The target was the archaeal UPF0147 protein RBG13Loki_4075.

Target sequence: MPRQTKTSKAAEAQKAIDNTVYMLDLIISDNQVPRNIRRTADEAKTALQNAKETPAVRASNAISLLDDLSNDPNCPVHTRTQIYQALSHLETIQD

Starting minibinder sequence: DKKEKYIKEAEKLLEELEEELEEHGQEDLEEVVDEVRDIMYEAIETKDYFKYIREFFKFIREAKRKYKLSREIRQELIELILFLIRVAIEDQ

In silico complex, binder last:
Amino acid sequence: MPRQTKTSKAAEAQKAIDNTVYMLDLIISDNQVPRNIRRTADEAKTALQNAKETPAVRASNAISLLDDLSNDPNCPVHTRTQIYQALSHLETIQD
Amino acid sequence: DKKEKYIKEAEKLLEELEEELEEHGQEDLEEVVDEVRDIMYEAIETKDYFKYIREFFKFIREAKRKYKLSREIRQELIELILFLIRVAIEDQ
Repeated sequence: MPRQTKTSKAAEAQKAIDNTVYMLDLIISDNQVPRNIRRTADEAKTALQNAKETPAVRASNAISLLDDLSNDPNCPVHTRTQIYQALSHLETIQD
Repeated sequence: DKKEKYIKEAEKLLEELEEELEEHGQEDLEEVVDEVRDIMYEAIETKDYFKYIREFFKFIREAKRKYKLSREIRQELIELILFLIRVAIEDQ
């Protein structure tokens, strides 16, 4: 039997999405972060909020964008750690 | 020396992962512990934290596809990578 119920899994996924959006908003609002990085963080946030997709698909799209940012040599160190923290939350989302 | 402190903290977290594997009947996944241990030790020894954080994310994604990891095991893996991220912040 018990595996997570559908309602519990959805609640946990939403919590992980909310935590990720919070971290992305820190990046988006930080004027010391290069504009291209802030813009891609905003795209990842938009992907996470796309209600037409499942949480797993939203997470997958956001992870792809954030992986690209984590490899950007112009990404400041503090921003790179925020990206990794966001990625950690997204990795908790199953299916 | 901070390396010794970080190694001891990493070992404690690795023991917790091993305990979770035992509790969930997934002892056959000891290779997961071995790979995570290697990543953690290399990150702390070399101080190339971002390289090994990226390798850790790759490994978590591979393990999730390759194995049927319980939720508790997945959460332990995330706690380990969050620890490494914290070390990267502190050891700057």

All structures and outcomes described here were predicted computationally, and none was measured.

## Trial 1: Position 74

Binder Arg74, which lay against target Gln94 and hydrogen-bonded to it, was changed to Leu. The variant ranked higher than the starting design and became the current lead. Leucine gave up the hydrogen bond but covered both target Thr92 and Gln94, suggesting that compact nonpolar packing suited this patch.

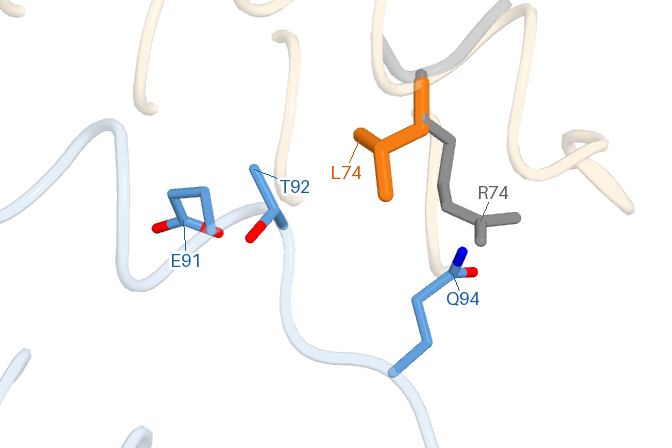
Arg74 to Leu near target Glu91, Thr92 and Gln94, with the old side chain gray, the new one orange and target residues blue. Here and below, any dashes link polar atoms that lie close in one sampled model; the text follows the consensus of the predictions, so the two can differ.

## Trial 2: Position 79

The replacement Glu79 to Ala shortened a binder side chain that had no stable target contact. The ranking was essentially unchanged, and the current lead was kept. Alanine made no stable contact either.

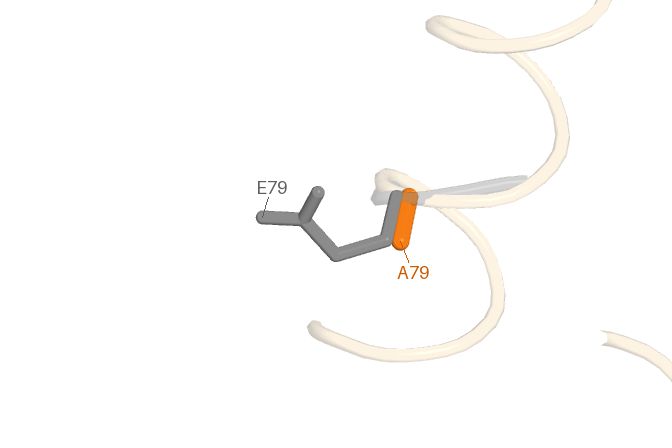
Glu79 to Ala, with no target residue near enough to draw.

## Trial 3: Position 85

Binder Ile85, resting on target Tyr84 and Gln85, became Glu. This design ranked lower. Glutamate kept both contacts and hydrogen-bonded to target Ser88, but binder Phe50 lost target Thr81. Partly burying a charge probably cost more than the new bond returned.

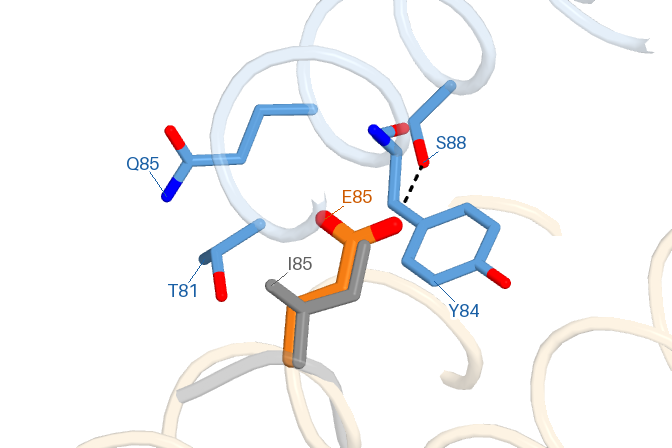
Ile85 to Glu beside target Tyr84, Gln85 and Ser88.

## Trial 4: Positions 50, 71, 78 and 85

The binder received Phe50 to Glu, Arg71 to Ile, Ile78 to Leu and Ile85 to Lys. Phe50 had covered target Val77, Arg80, Thr81 and Tyr84, and Arg71 had paired with target Glu12. Ile78 had met target Ser88 and Thr92, and Ile85 target Tyr84 and Gln85. The combination ranked far lower. No reliable binding arrangement was predicted, plausibly because two nonpolar contact residues had become charged.

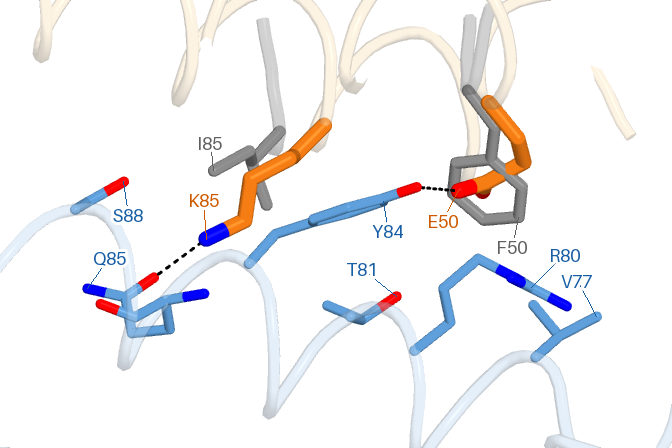
Phe50 to Glu and Ile85 to Lys near target Val77, Arg80, Tyr84 and Gln85.

## Trial 5: Positions 81 and 85

Ile81 to Lys, at a binder position that only grazed target Ser88, was combined with Ile85 to Glu, over target Tyr84 and Gln85. The pair ranked far below the current lead, and the binder could not be placed with confidence. Since the glutamate alone had cost less, the lysine apparently added harm, perhaps by disturbing the binder's own packing.

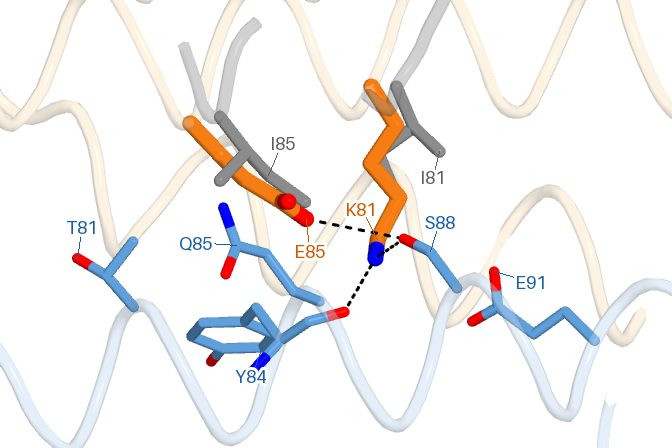
Ile81 to Lys and Ile85 to Glu near target Tyr84, Gln85 and Ser88.

## Trial 6: Position 82

Binder Leu82, which sat against target Ser88, was changed to His. A lower ranking followed. Histidine scarcely reached the serine, so its rigid, polar ring probably fitted less well than an aliphatic chain.

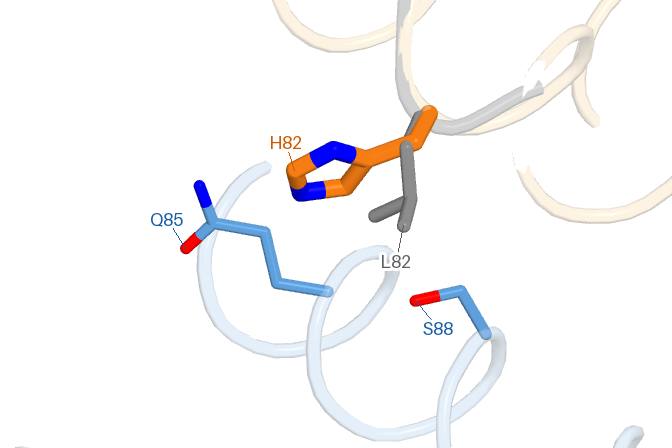
Leu82 to His beside target Gln85 and Ser88.

## Trial 7: Positions 53 and 61

This trial paired Ile53 to Tyr with Arg61 to Tyr. Binder Ile53 had touched target Tyr84, while Arg61 formed salt bridges with target Asp67 and Glu91. The variant ranked far lower and gave no dependable model of the complex. Lost charge pairing, crowding at position 53, or both may have been responsible.

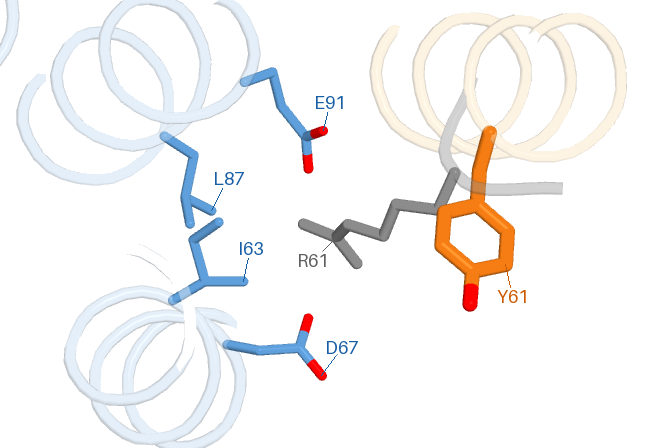
Arg61 to Tyr near target Ile63, Asp67, Leu87 and Glu91.

## Trial 8: Positions 50, 69, 74 and 75

The binder replacements were Phe50 to Val, Leu69 to Gly, Leu74 to Trp and Gln75 to Arg. Phe50 had spanned the target patch from Val77 to Tyr84, and Leu74 had covered target Thr92 and Gln94. Leu69 and Gln75 had only brushed target Gln94 and Glu12, respectively. The result ranked far lower. Val50 lost target Val77 and Thr81, and Trp74 lost target Thr92. A new salt bridge from Arg75 to target Glu12 apparently could not compensate.

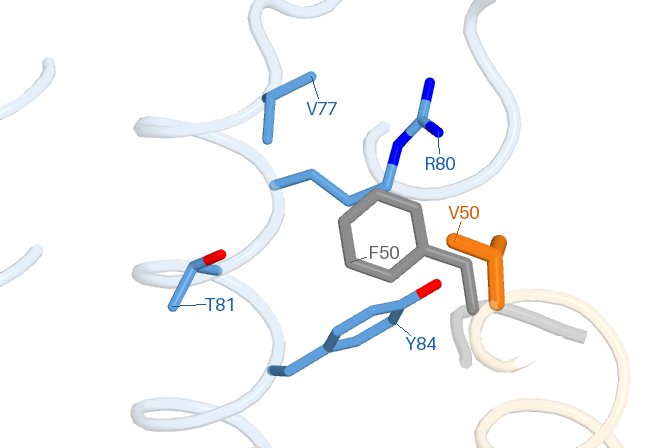
Phe50 to Val facing target Val77, Arg80, Thr81 and Tyr84.

## Trial 9: Positions 64 and 78

Lys64 to Arg was tried with Ile78 to Leu. Binder Lys64 had engaged the backbone and carboxylate of target Glu91, and Ile78 had rested on target Ser88 and Thr92. Although chemically conservative, the pair ranked far lower. Arg64 kept those bonds and added one to the backbone of target Ile93, but binder positions 74 and 78 both lost target Thr92, a possible cause of the drop.

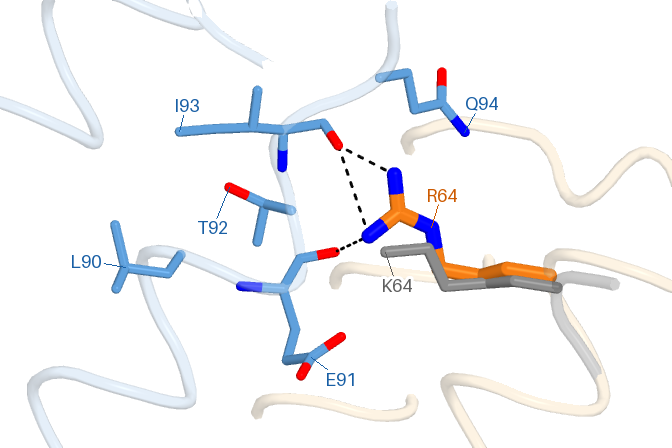
Lys64 to Arg near target Glu91, Thr92 and Ile93.

## Trial 10: Positions 53, 57, 61 and 82

The binder took Ile53 to Thr, Phe57 to Ile, Arg61 to Asn and Leu82 to Lys. Phe57 had lain across target Tyr84, Leu87, Ser88 and Glu91, sharing this surface with Ile53 and Leu82, while Arg61 bridged target Asp67 and Glu91. This set ranked far lower, with no trustworthy placement on the target. It probably removed central packing and charge pairing at once.

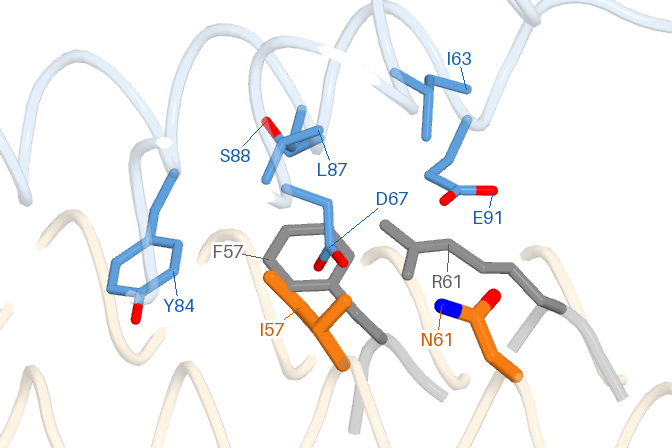
Phe57 to Ile and Arg61 to Asn near target Asp67, Tyr84, Leu87 and Glu91.

## Trial 11: Position 61

Binder Arg61, the partner of target Asp67 and Glu91, was changed to Ile. This single replacement ranked far lower. Both of its salt bridges disappeared, although binder Arg54 now reached target Asp67 and Ser70. The acidic pair thus seemed to need a positive charge at position 61 itself.

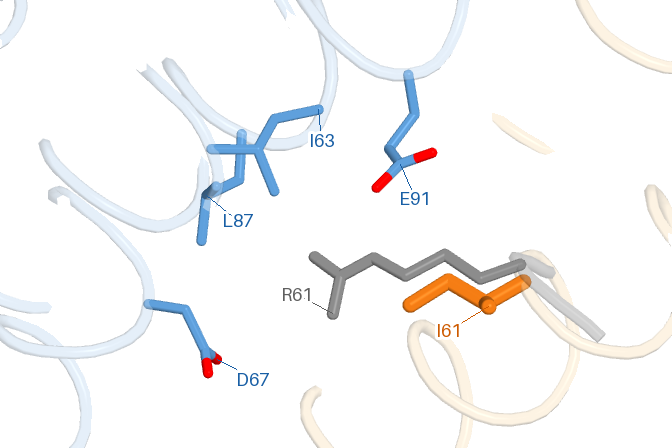
Arg61 to Ile near target Asp67 and Glu91.

## Trial 12: Positions 64 and 89

Lys64 to Trp and Ile89 to Arg altered binder residues that had contacted target Glu91 and Thr81, respectively. The ranking fell far below that of the current lead. Trp64 leaned on target Gln94 instead, Arg89 made only marginal contact, and binder Leu74 lost target Thr92. Both the missing salt bridge and the looser packing may have contributed.

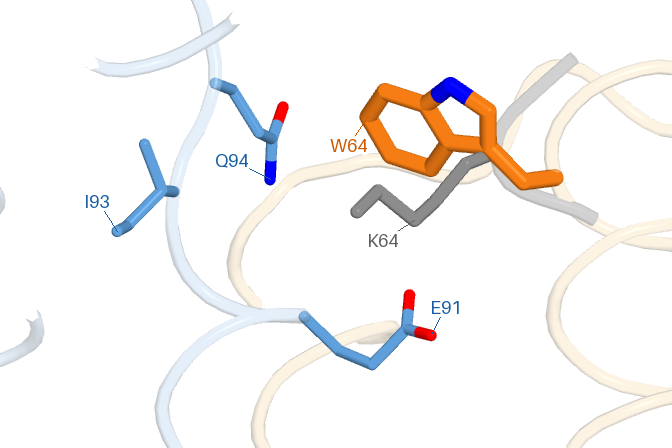
Lys64 to Trp near target Glu91, Ile93 and Gln94.

## Trial 13: Positions 50 and 57

Phe50 to Ser and Phe57 to Ser replaced the two binder rings flanking target Tyr84. The design ranked far lower. Ser50 merely grazed target Arg80, and Ser57 retained only target Tyr84. Small polar side chains presumably could not fill the space the rings had occupied.

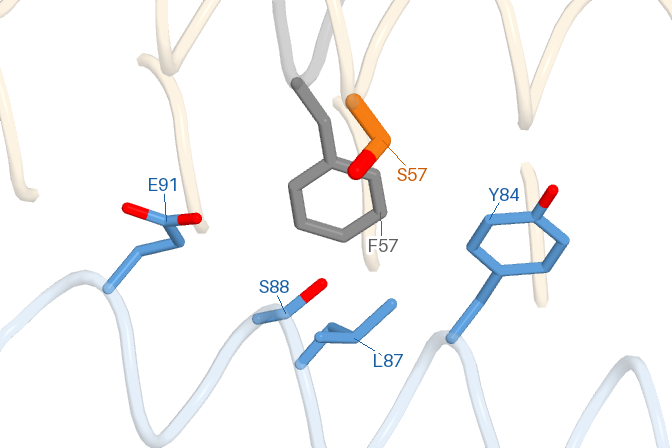
Phe57 to Ser facing target Tyr84, Leu87, Ser88 and Glu91.

## Trial 14: Positions 50 and 81

Binder Phe50, on the target patch from Val77 to Tyr84, became Val, while Ile81, just reaching target Ser88, became Phe. Together they ranked far lower. Phe81 settled against the serine, but Val50 held only target Arg80, suggesting that a ring added elsewhere was no substitute for the one removed.

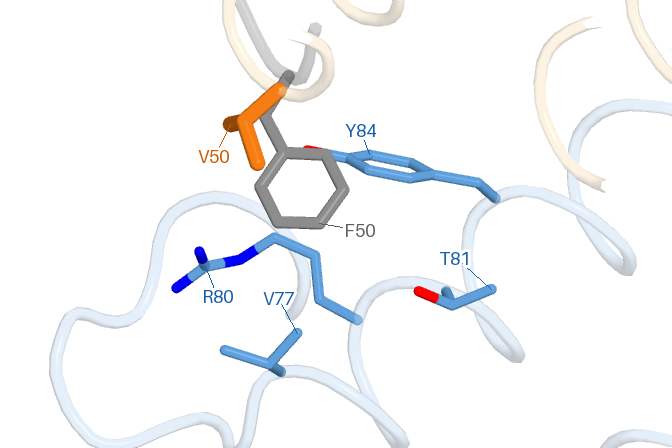
Phe50 to Val near target Val77, Arg80, Thr81 and Tyr84.

## Trial 15: Positions 50, 74, 78 and 92

This binder carried Phe50 to Tyr, Leu74 to His, Ile78 to Pro and Gln92 to Lys. Phe50 had covered its usual patch, including target Val77, which Gln92 brushed, while Leu74 and Ile78 shared target Thr92. The variant ranked lower. Tyr50 hydrogen-bonded to target Thr81 but lost target Arg80, and His74 lost target Thr92. Pro78 stayed in contact, though proline may have strained its helix.

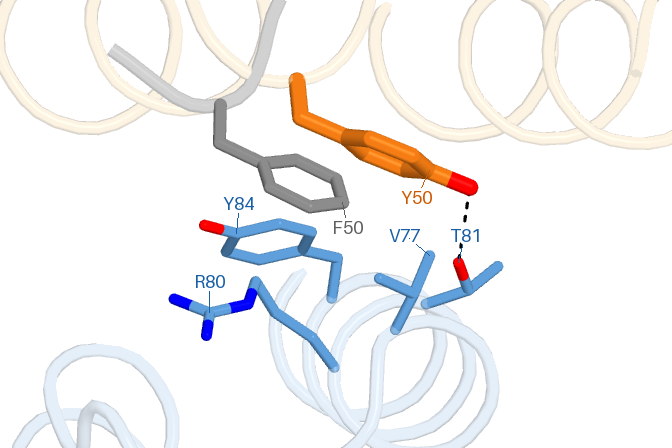
Phe50 to Tyr beside target Val77, Arg80, Thr81 and Tyr84.

## Trial 16: Positions 54 and 82

Arg54 to Lys and Leu82 to Met changed binder residues lying against target Tyr84 and Ser88, respectively. The pair ranked higher, and both entered the current lead. Each kept its contact, and Lys54 added a hydrogen bond to target Asn71. That bond or methionine's flexibility may have helped, but neither replacement was tested alone.

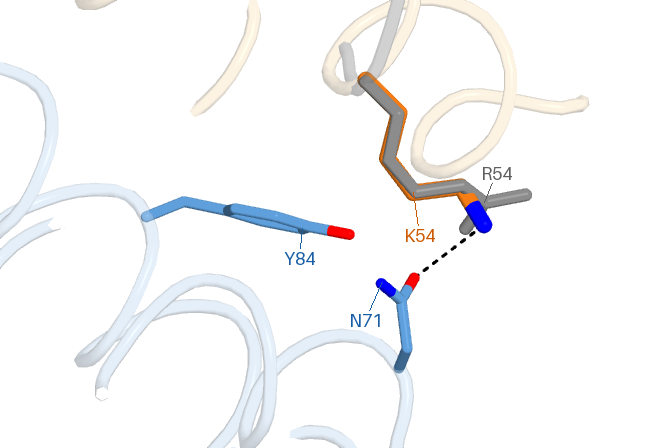
Arg54 to Lys near target Asn71 and Tyr84.

## Trial 17: Positions 24, 53, 81 and 82

The replacements were His24 to Lys, Ile53 to Lys, Ile81 to Thr and Met82 to Thr. Binder His24 had no lasting target contact, Ile53 touched target Tyr84, and Met82 and, faintly, Ile81 touched target Ser88. The design ranked far lower, and its position on the target was uncertain. Making three nonpolar positions polar or charged probably disrupted the contact face.

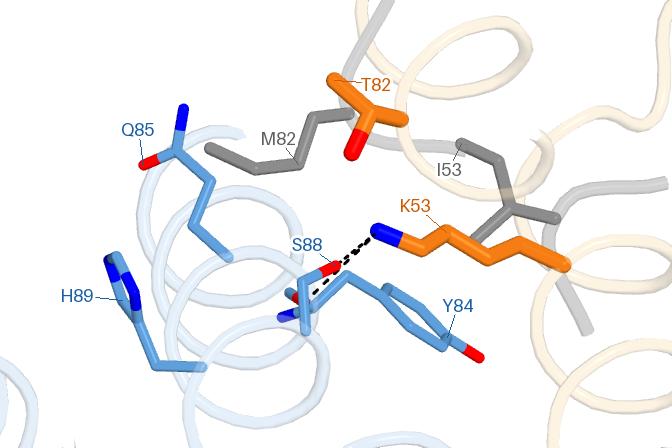
Ile53 to Lys and Met82 to Thr near target Tyr84, Gln85 and Ser88.

## Trial 18: Positions 50, 53, 54 and 89

Phe50 to Val, Ile53 to Trp, Lys54 to Met and Ile89 to Met were introduced together. The first three binder residues had surrounded target Tyr84, with Lys54 also bonding to target Asn71, and Ile89 had touched target Thr81. A far lower ranking resulted. Trp53 and Met89 preserved their contacts, so the reduced coverage by Val50 and the lost hydrogen bond were plausible causes.

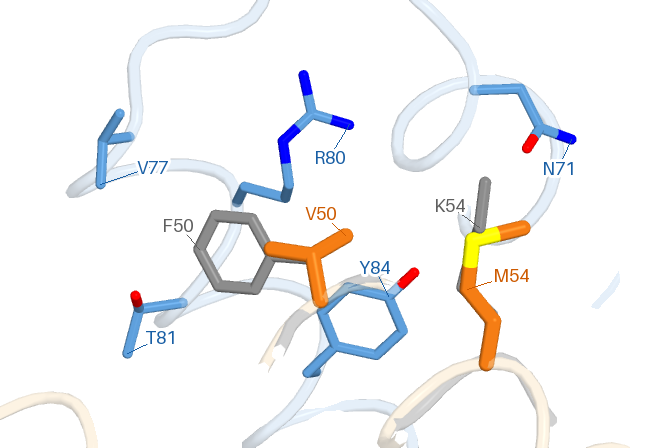
Phe50 to Val and Lys54 to Met near target Asn71, Arg80 and Tyr84.

## Trial 19: Positions 71, 75, 78 and 86

The binder received Arg71 to Gln, Gln75 to Asn, Ile78 to Val and Arg86 to Asn. Arg71 had paired with target Glu12, Ile78 had met target Ser88 and Thr92, and the others lacked stable contacts. This variant ranked higher and became the current lead. Gln71 traded the salt bridge for a hydrogen bond to the backbone of target Thr92, and Val78 added target Glu91. Binder Lys64 also bonded to the backbone of target Ile93, and the backbone of binder Leu69 to target Gln94. The four replacements may jointly have seated the target's C-terminus more closely.

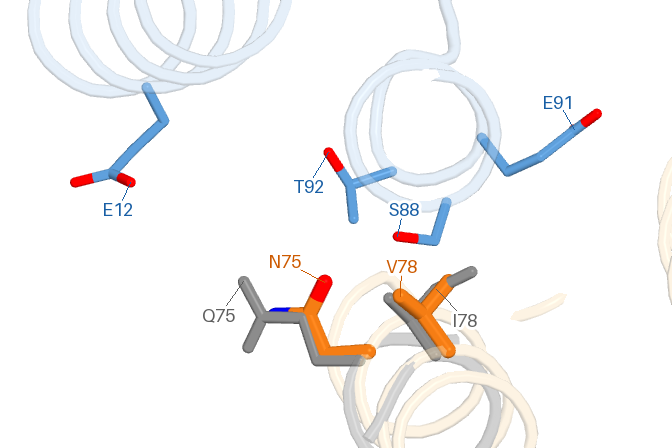
Ile78 to Val and Gln75 to Asn near target Glu12, Ser88, Glu91 and Thr92.

## The resulting design and the target's preferences

The design from trial 19 was the best overall and ranked far higher than the start. It carried Arg54 to Lys, Arg71 to Gln, Arg74 to Leu, Gln75 to Asn, Ile78 to Val, Leu82 to Met and Arg86 to Asn.

Final sequence: DKKEKYIKEAEKLLEELEEELEEHGQEDLEEVVDEVRDIMYEAIETKDYFKYIKEFFKFIREAKRKYKLSQEILNELVELIMFLINVAIEDQ

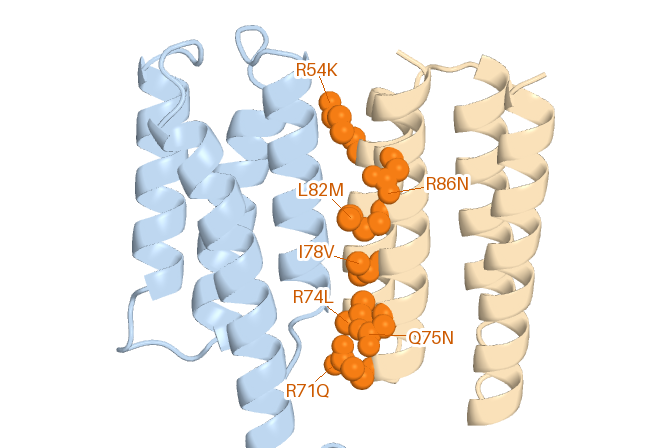
The final complex, with the target pale blue, the binder pale orange and side chains differing from the start as orange spheres.

The predictions favored a nonpolar binder face along the target helix bearing Tyr84 and Ser88. Binder Phe50 and Phe57 supplied broad aromatic coverage, supported by Ile53, Ile85, Ile89 and Met82, which finally rested on target Gln85. Around this face, they favored positive charge at binder position 61 for target Asp67 and Glu91, and at 64 for Glu91, with binder Lys54 reaching target Asn71. At the target's C-terminus, the preferred design combined compact aliphatic residues at binder positions 74 and 78, both against target Thr92, with hydrogen bonds to the target backbone.

The predictions disfavored removing binder Arg61, placing glutamate at 85 or placing histidine at 82. Combined replacements also argued, less directly, against shrinking either phenylalanine, adding charge to the nonpolar face or giving up the packing on target Thr92, even in exchange for a new polar bond.